# A helical minibinder and its interface with an MmcQ/YjbR protein

The starting design is a 72-residue minibinder that rests two helices against a largely loop-built surface of its target, an MmcQ/YjbR family DNA-binding protein from Fructilactobacillus fructivorans.

Target sequence: MQTRDDVIKYIKKQFDVEPDHPFKEYPQYLAFRHKDDQKWFALIMDVPKDRLGLDGTDEIDVLDVKVDPDVAGLLKQSKGYLPAYHMNKEHWITIVLGDVDSKQVQKMIKDSFKMTQ

Starting design: MTPRERRSIALLRAQNKEFYKLPLLSERLEKAQRRAKAGGATPEIRAEIRETKRLRGEVLAIDEQIERQLAQ

The predicted pose of the binder on its target:
């Protein structure tokens, strides 16, 4: 899971979910929702590094997923996990794509999908 | 459809409306904050920051309330 394309392909393969573009002014923001009830379980955004508290101003791809609040605090101590960008920081976490192992990203997506079922 | 299922569907629909607002309000707030830093915090920019923070706080409070109700 090094790129947003990797995430899109994984979600399509695992859950048969295509992203949508709910924000006209932010065409690179992708929302992933359950087909039956439209509940959100993932969001991809392109974000300048300095808005994430990182060095530099280059835009990078991040993935927001829903997470157990008790787990979120522990994850934020690890590389590539940040307080949720834009979404509710109590229930979501931000993953910097490329900074977290691919199997761990897949697990985080699966857990978010199950949690929102 | 049971009454419990009907309530859950209504809560999820309400939550989705709030989720559409969060990125837009966050970007609006960041834009106003950058303007204040770049050109000085005029009364108009300060008012925009205050109002946008208030609106975003309301969205987050509603989201948290819905989360608690869905857990019941």
């Amino acid at each position: 899971m090094q790129t947003r394309d990797d995430v899109i392909k994984y979600i399509k393969k695992q859950f048969d979910v295509e992203p949508d573009h709910p924000f006209k002014e932010y065409p690179q923001y992708l929302a992933f929702r359950h087909k039956d009830d439209q509940k959100w379980f993932a969001l991809i955004m392109d974000v300048p590094k300095d808005r994430l508290g990182l060095d530099g101003t280059d835009e990078i791809d991040v993935l927001d997923v829903k997470v157990d609040p008790d787990v979120a605090g522990l994850l934020k101590q690890s590389k590539g996990y940040l307080p949720a960008y834009h979404m509710n920081k109590e229930h979501w976490i931000t993953i910097v794509l490329g900074d977290v192992d691919s199997k761990q990203v897949q697990k985080m997506i699966k857990d978010s999908f199950k949690m929102t079922q | 459809m049971t009454p419990r299922e009907r309530r859950s569907i209504a809560l999820l629909r309400a939550q989705n409306k709030e989720f559409y607002k969060l990125p837009l309000l966050s970007e609006r707030l960041e834009k106003a904050q950058r303007r204040a830093k770049a050109g000085g915090a005029t009364p108009e920019i300060r008012a925009e920051i205050r109002e946008t923070k208030r609106l975003r706080g309301e969205v987050l409070a509603i989201d948290e309330q819905i989360e608690r109700q869905l857990a019941q």

The binder's first helix runs from target K39, across W40, M87 and F23, to H86 and R51. Its second helix meets target K66, N88 and H91. All structures and outcomes here are computed predictions, not measurements.

Each variant is compared with the reference, the best design up to that point. Replacements always refer to binder residues.

## The aromatic surface and its polar borders

Where does Y20F+L60R land relative to the starting reference? Below it, in the prediction. Binder Y20 lies against target P22 and W40 and hydrogen-bonds to R33, while binder L60 touches target N88. Phenylalanine lacks tyrosine's hydroxyl and arginine adds charge, but the variant cannot be placed reliably, so the cause stays open.

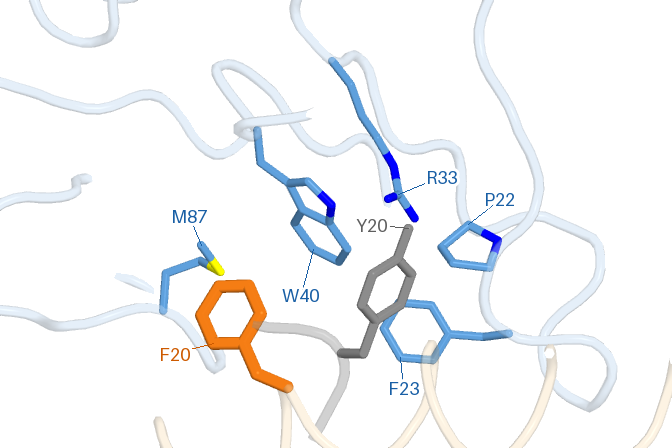
Y20F near target P22, R33 and W40, with the old side chain gray, the new one orange and target residues blue. Throughout, dashed lines are the polar contacts of just the one model drawn; the text goes by what most predictions agree on, which may be fewer bonds.

If the reference acquires E30R+D63A, which way does predicted binding move? Sharply downward. Binder E30 forms a salt bridge with target R51 and a hydrogen bond with Y85, and binder D63 hydrogen-bonds to target N88. The new pose is uncertain, but arginine plausibly repels R51, and alanine's side chain cannot hydrogen-bond.

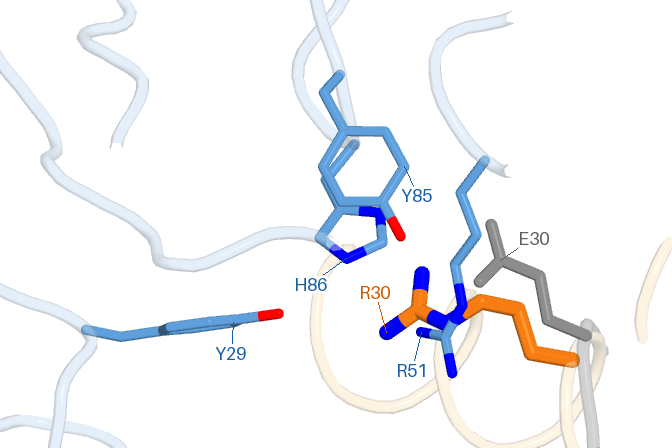
E30R near target R51 and Y85, with the variant laid onto the earlier pose.

For binding, is P23R+E30W an upgrade or a downgrade? A predicted downgrade. Binder P23 sits against target F23 and H86. Arginine brings charge to that aromatic surface, while tryptophan removes the acid facing target R51. Either could hurt, though no dependable pose confirms it.

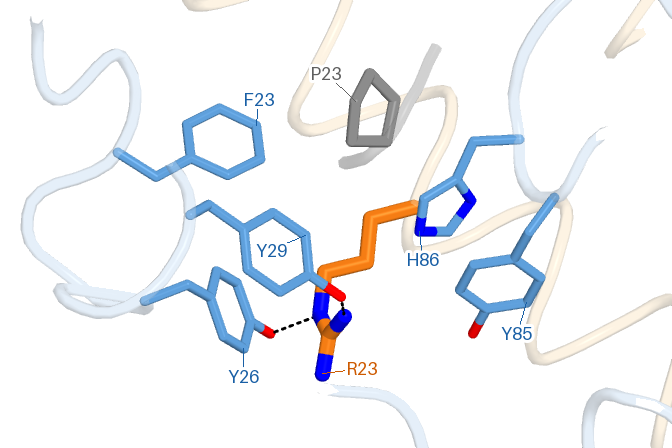
P23R beside target F23, Y29 and H86.

Does Y20T+K21A weaken or strengthen binding? It is expected to weaken it. Binder K21 has no lasting target contact, whereas binder Y20 covers target P22 and W40. The variant's placement is unresolved, so neither replacement can be singled out.

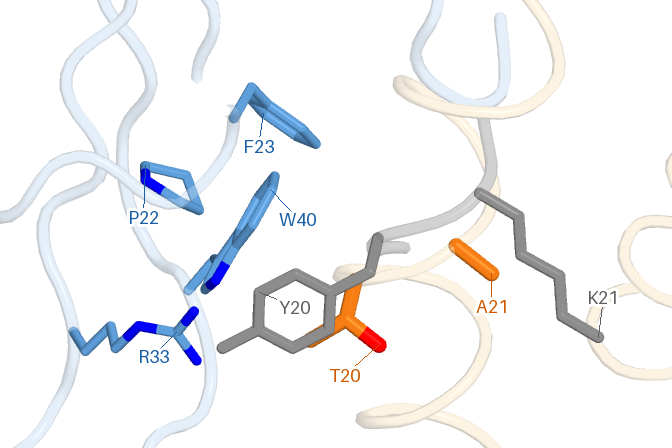
Y20T+K21A with target P22, R33 and W40.

If we make I9R+P23F, do we lose affinity? No, predicted affinity rises greatly, and this becomes the reference. Binder F23 keeps proline's contacts with target F23 and H86 and also reaches Y29, L43 and M45. Binder R9 grazes target D36, where isoleucine had no steady partner. Filling a hydrophobic patch probably outweighs the hydrogen bonds lost elsewhere, including binder Y20's to target R33, although the replacements are not tested separately.

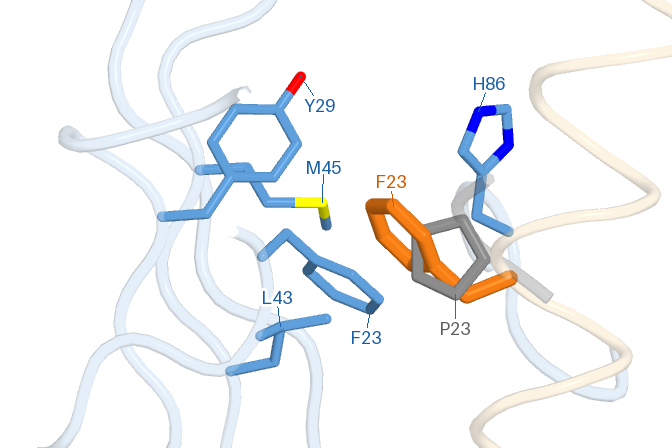
P23F among target F23, Y29, L43, M45 and H86.

Where does N16D+E30L land against this reference? Far below it in modelled binding, and the pose shifts. Binder residue 16 leaves target Q38 and K39 for H86 and K89. Binder residue 30 exchanges its bonds to target R51 and Y85 for packing against R33. The original polar pair may help hold the helix in register.

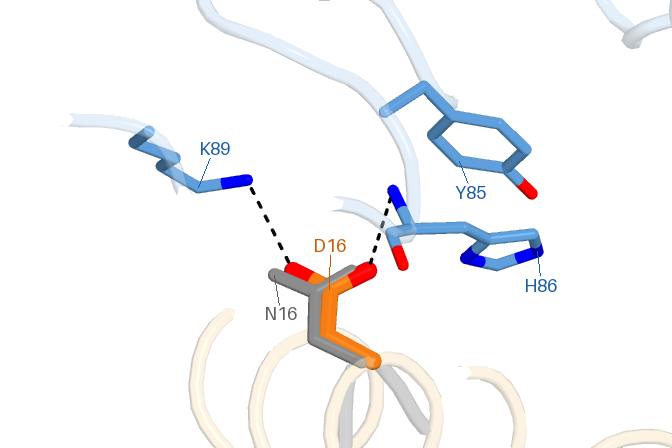
N16D near target Y85, H86 and K89, with the old binder laid onto the new pose.

Suppose the reference takes on F19L+E27A: where does binding go? Upward, the prediction says, and both replacements carry forward. Binder L19 retains target K39, W40 and M87 but no longer reaches W92. Binder A27 only brushes target Y26 and H86, giving up glutamate's hydrogen bonds to them and its salt bridge with R51. Binder E30 gains contact with H86. The contacts alone hardly explain the gain, though smaller side chains may let the helix settle better.

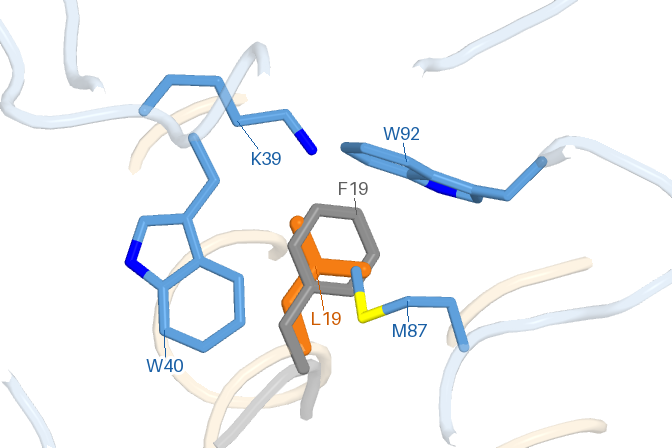
F19L beside target K39, W40, M87 and W92.

## The acidic loop and the second helix

Is R9P+L60M an upgrade or a downgrade for binding? A downgrade, as computed. Binder R9 now forms a salt bridge with target D36, which proline loses, and binder N16's hydrogen bond to the target D37 backbone also disappears. Methionine touches target N88 as leucine does. Proline, which can also distort a helix, is the likelier cause.

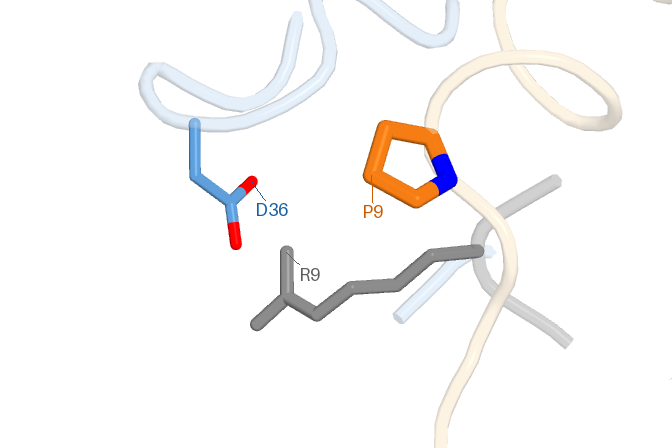
R9P near target D36.

Does N16Y+E67L strengthen or weaken binding? It weakens predicted binding greatly. Binder Y16 trades asparagine's bond to the target D37 backbone for one to R33, and leans on K39 and W40. Binder L67 still touches target H91 but cannot pair with K66, and binder Q15 loses its hydrogen bond to target K39. The new contacts apparently fail to compensate.

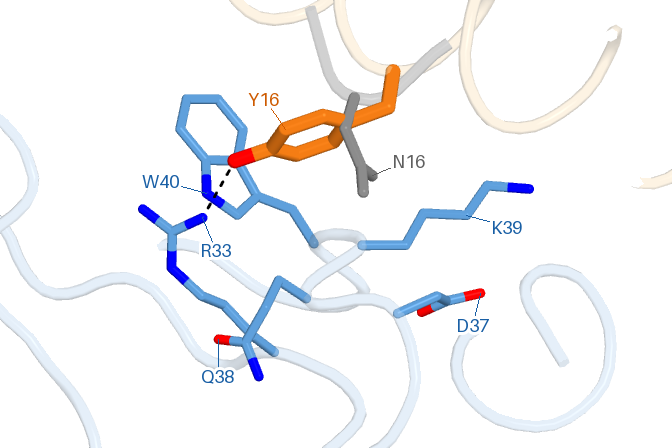
N16Y among target R33, D37, K39 and W40.

Does making R9N+E67D cost affinity? Yes, modelled affinity falls steeply. Binder N9 loses the salt bridge to target D36 and merely skims D37 and K39, while binder N16 again loses its backbone bond. Binder D67 keeps the salt bridge with target K66 and adds a hydrogen bond to H91. This points toward position 9, though the shorter acid may carry a cost too.

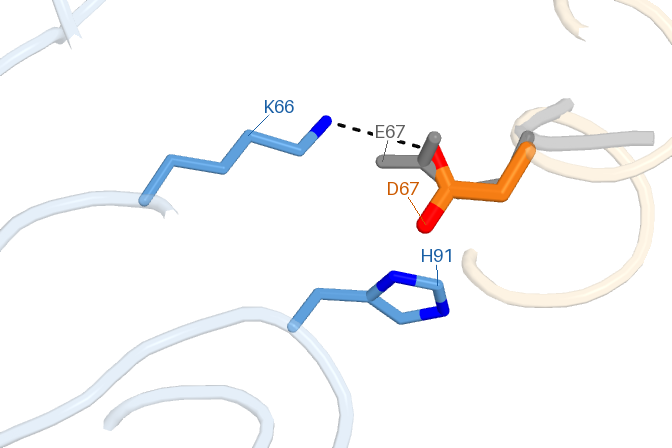
E67D beside target K66 and H91.

Where does L22F+E67A stand relative to the reference? Far below it, by prediction. Binder F22 adds target H86 to leucine's contacts with M87 and N88, but binder A67 lets go of target K66 and H91. Binder D63 also loses its bond to N88. The second helix seems to loosen, through the missing acid, the bulkier ring or both.

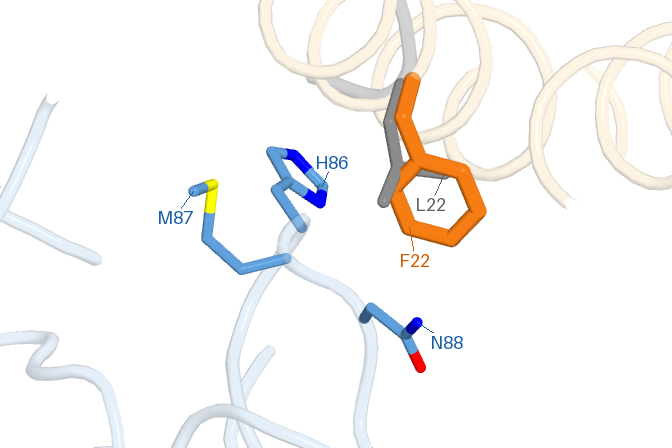
L22F against target H86, M87 and N88.

## Along the first helix

If the reference acquires E30H+R34Q, which way does binding move? Far downward in the prediction, with no trustworthy pose. Glutamine removes binder R34's positive charge from beside target R51, which might seem helpful. However, histidine replaces the acid that pairs with R51, and that loss probably dominates.

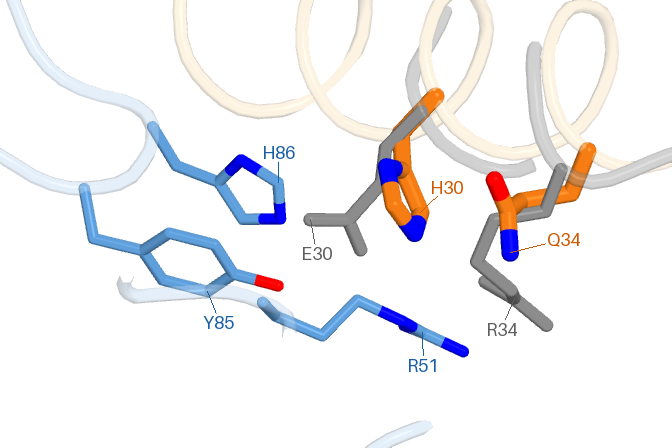
E30H+R34Q near target R51, Y85 and H86.

Is L19F+L60S an upgrade or a downgrade? A large predicted downgrade. Phenylalanine restores bulk beside target K39, W40 and M87, while serine shortens the side chain resting on target N88. Crowding or lost packing could contribute, but the pose is too uncertain to tell.

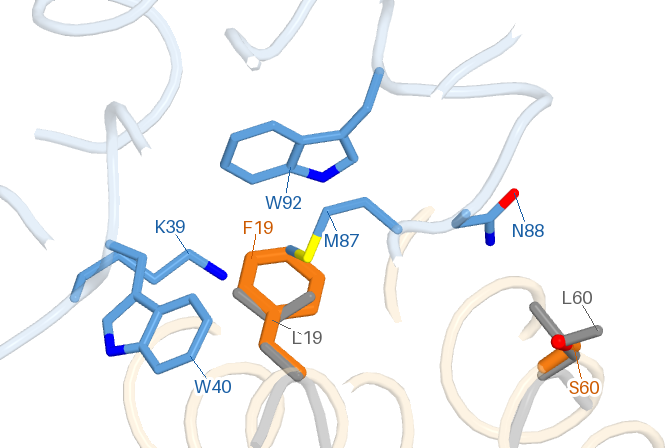
L19F+L60S with target K39, W40, M87 and N88.

Does L19D+S26H weaken or strengthen binding? It greatly strengthens predicted binding and becomes the reference. Binder D19 keeps leucine's contacts with target W40 and M87 and turns simple packing on K39 into a salt bridge. Binder H26 touches target H86, as serine does, and adds a hydrogen bond to its backbone. Binder L12 also gains contact with target D37 and T116, although binder Q15 and N16 lose hydrogen bonds. Better polar matching is a plausible explanation, with neither replacement isolated.

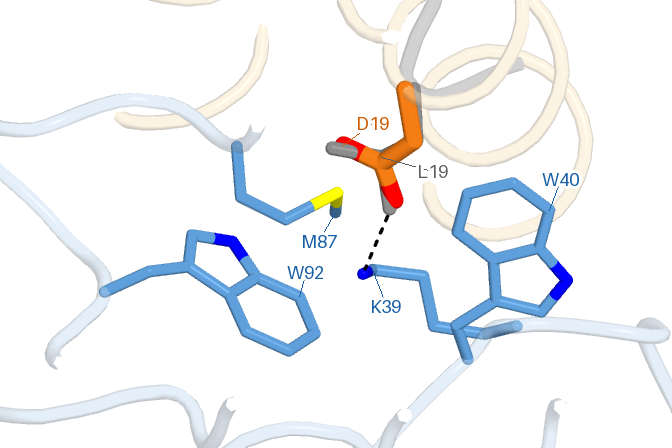
L19D beside target K39, W40 and M87.

If we make R13K+F23I, do we lose affinity? Yes, it is expected to fall. Binder K13 scarcely reaches target D37, on which arginine rests. Binder I23 keeps target F23 and H86 but swaps Y29, L43 and M45 for W40 and M87. Hydrophobicity without the ring's reach may be insufficient here.

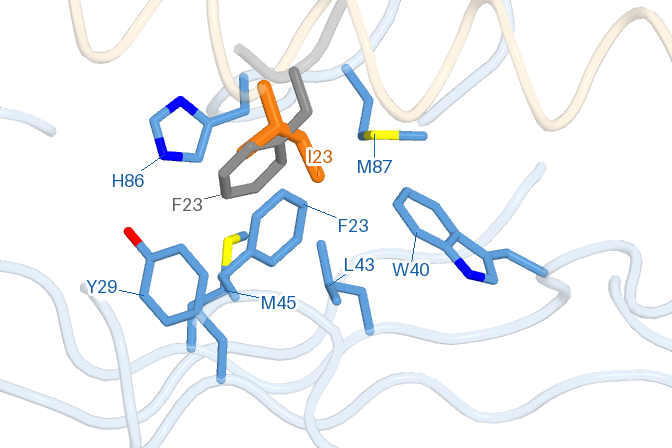
F23I among target F23, Y29, W40, L43, M45 and M87.

Where does L22V+L24M land relative to the reference? On par in predicted binding, so the reference stays. Binder residue 22 moves from target N88 to M87, and binder M24 touches target F23 just as leucine does. These modest hydrophobic exchanges appear tolerated.

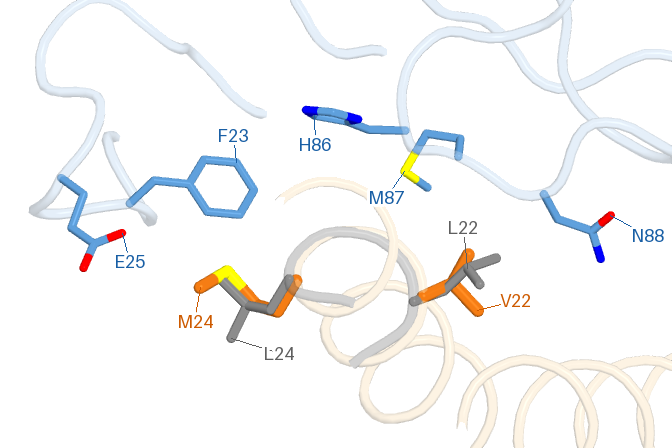
L22V+L24M near target F23, M87 and N88.

Were the reference to acquire L12R+Y20V, where would binding move? Probably nowhere: the prediction is about level, and neither replacement is kept. Binder R12 retains leucine's partners, adding a salt bridge with target D37, a hydrogen bond to the T116 backbone and contact with Q117. Binder V20 keeps target W40 but loses target F23. A gain and a loss may cancel, or both may be small.

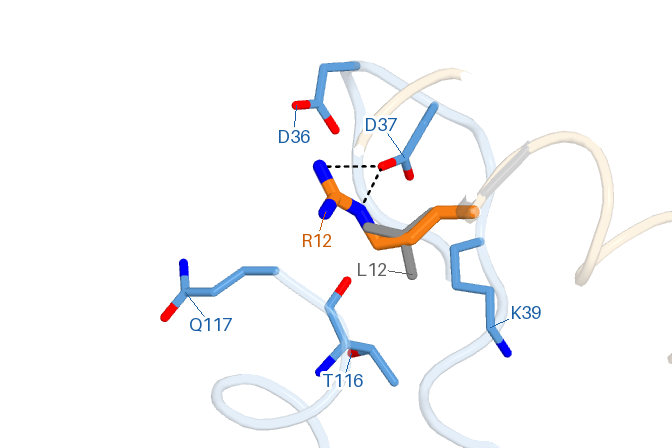
L12R beside target D37, K39, T116 and Q117.

## The interface as a whole

The best design overall carries I9R+F19D+P23F+S26H+E27A. It ranks far above the start, with a confidently predicted interface.

Final sequence: MTPRERRSRALLRAQNKEDYKLFLLHARLEKAQRRAKAGGATPEIRAEIRETKRLRGEVLAIDEQIERQLAQ

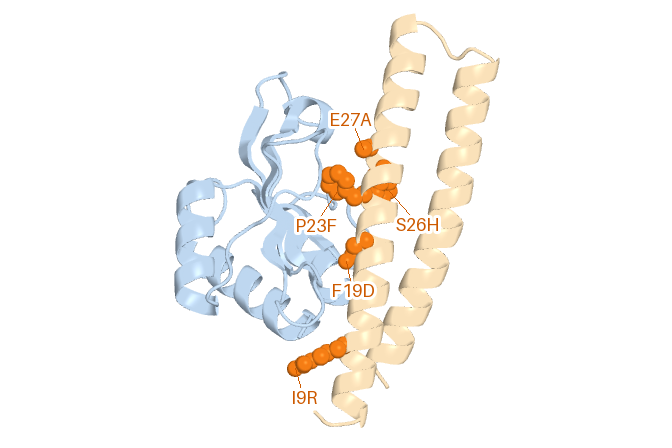
The final complex, with the target pale blue, the binder pale orange and side chains that differ from the start as orange spheres.

Because replacements come in pairs, preferences at single positions remain inferences. The predictions favor an aromatic ring at binder position 23, spanning target F23, Y29, L43 and M45. Around it they favor complementary charges: binder R9 for target D36, binder D19 for target K39, binder E30 for target R51 and binder E67 for target K66. Binder N16 and H26 suit the target's loop backbones, binder D63 suits target N88, and alanine suffices at binder position 27.

Binder positions 12, 20, 22 and 24 allow some variation, though results at 20 and 22 are mixed. The predictions argue against proline or asparagine at 9, a return to phenylalanine at 19, and arginine or isoleucine at 23. They also favor keeping binder N16, E30, L60 and E67, since every variant that replaces one of them ranks lower.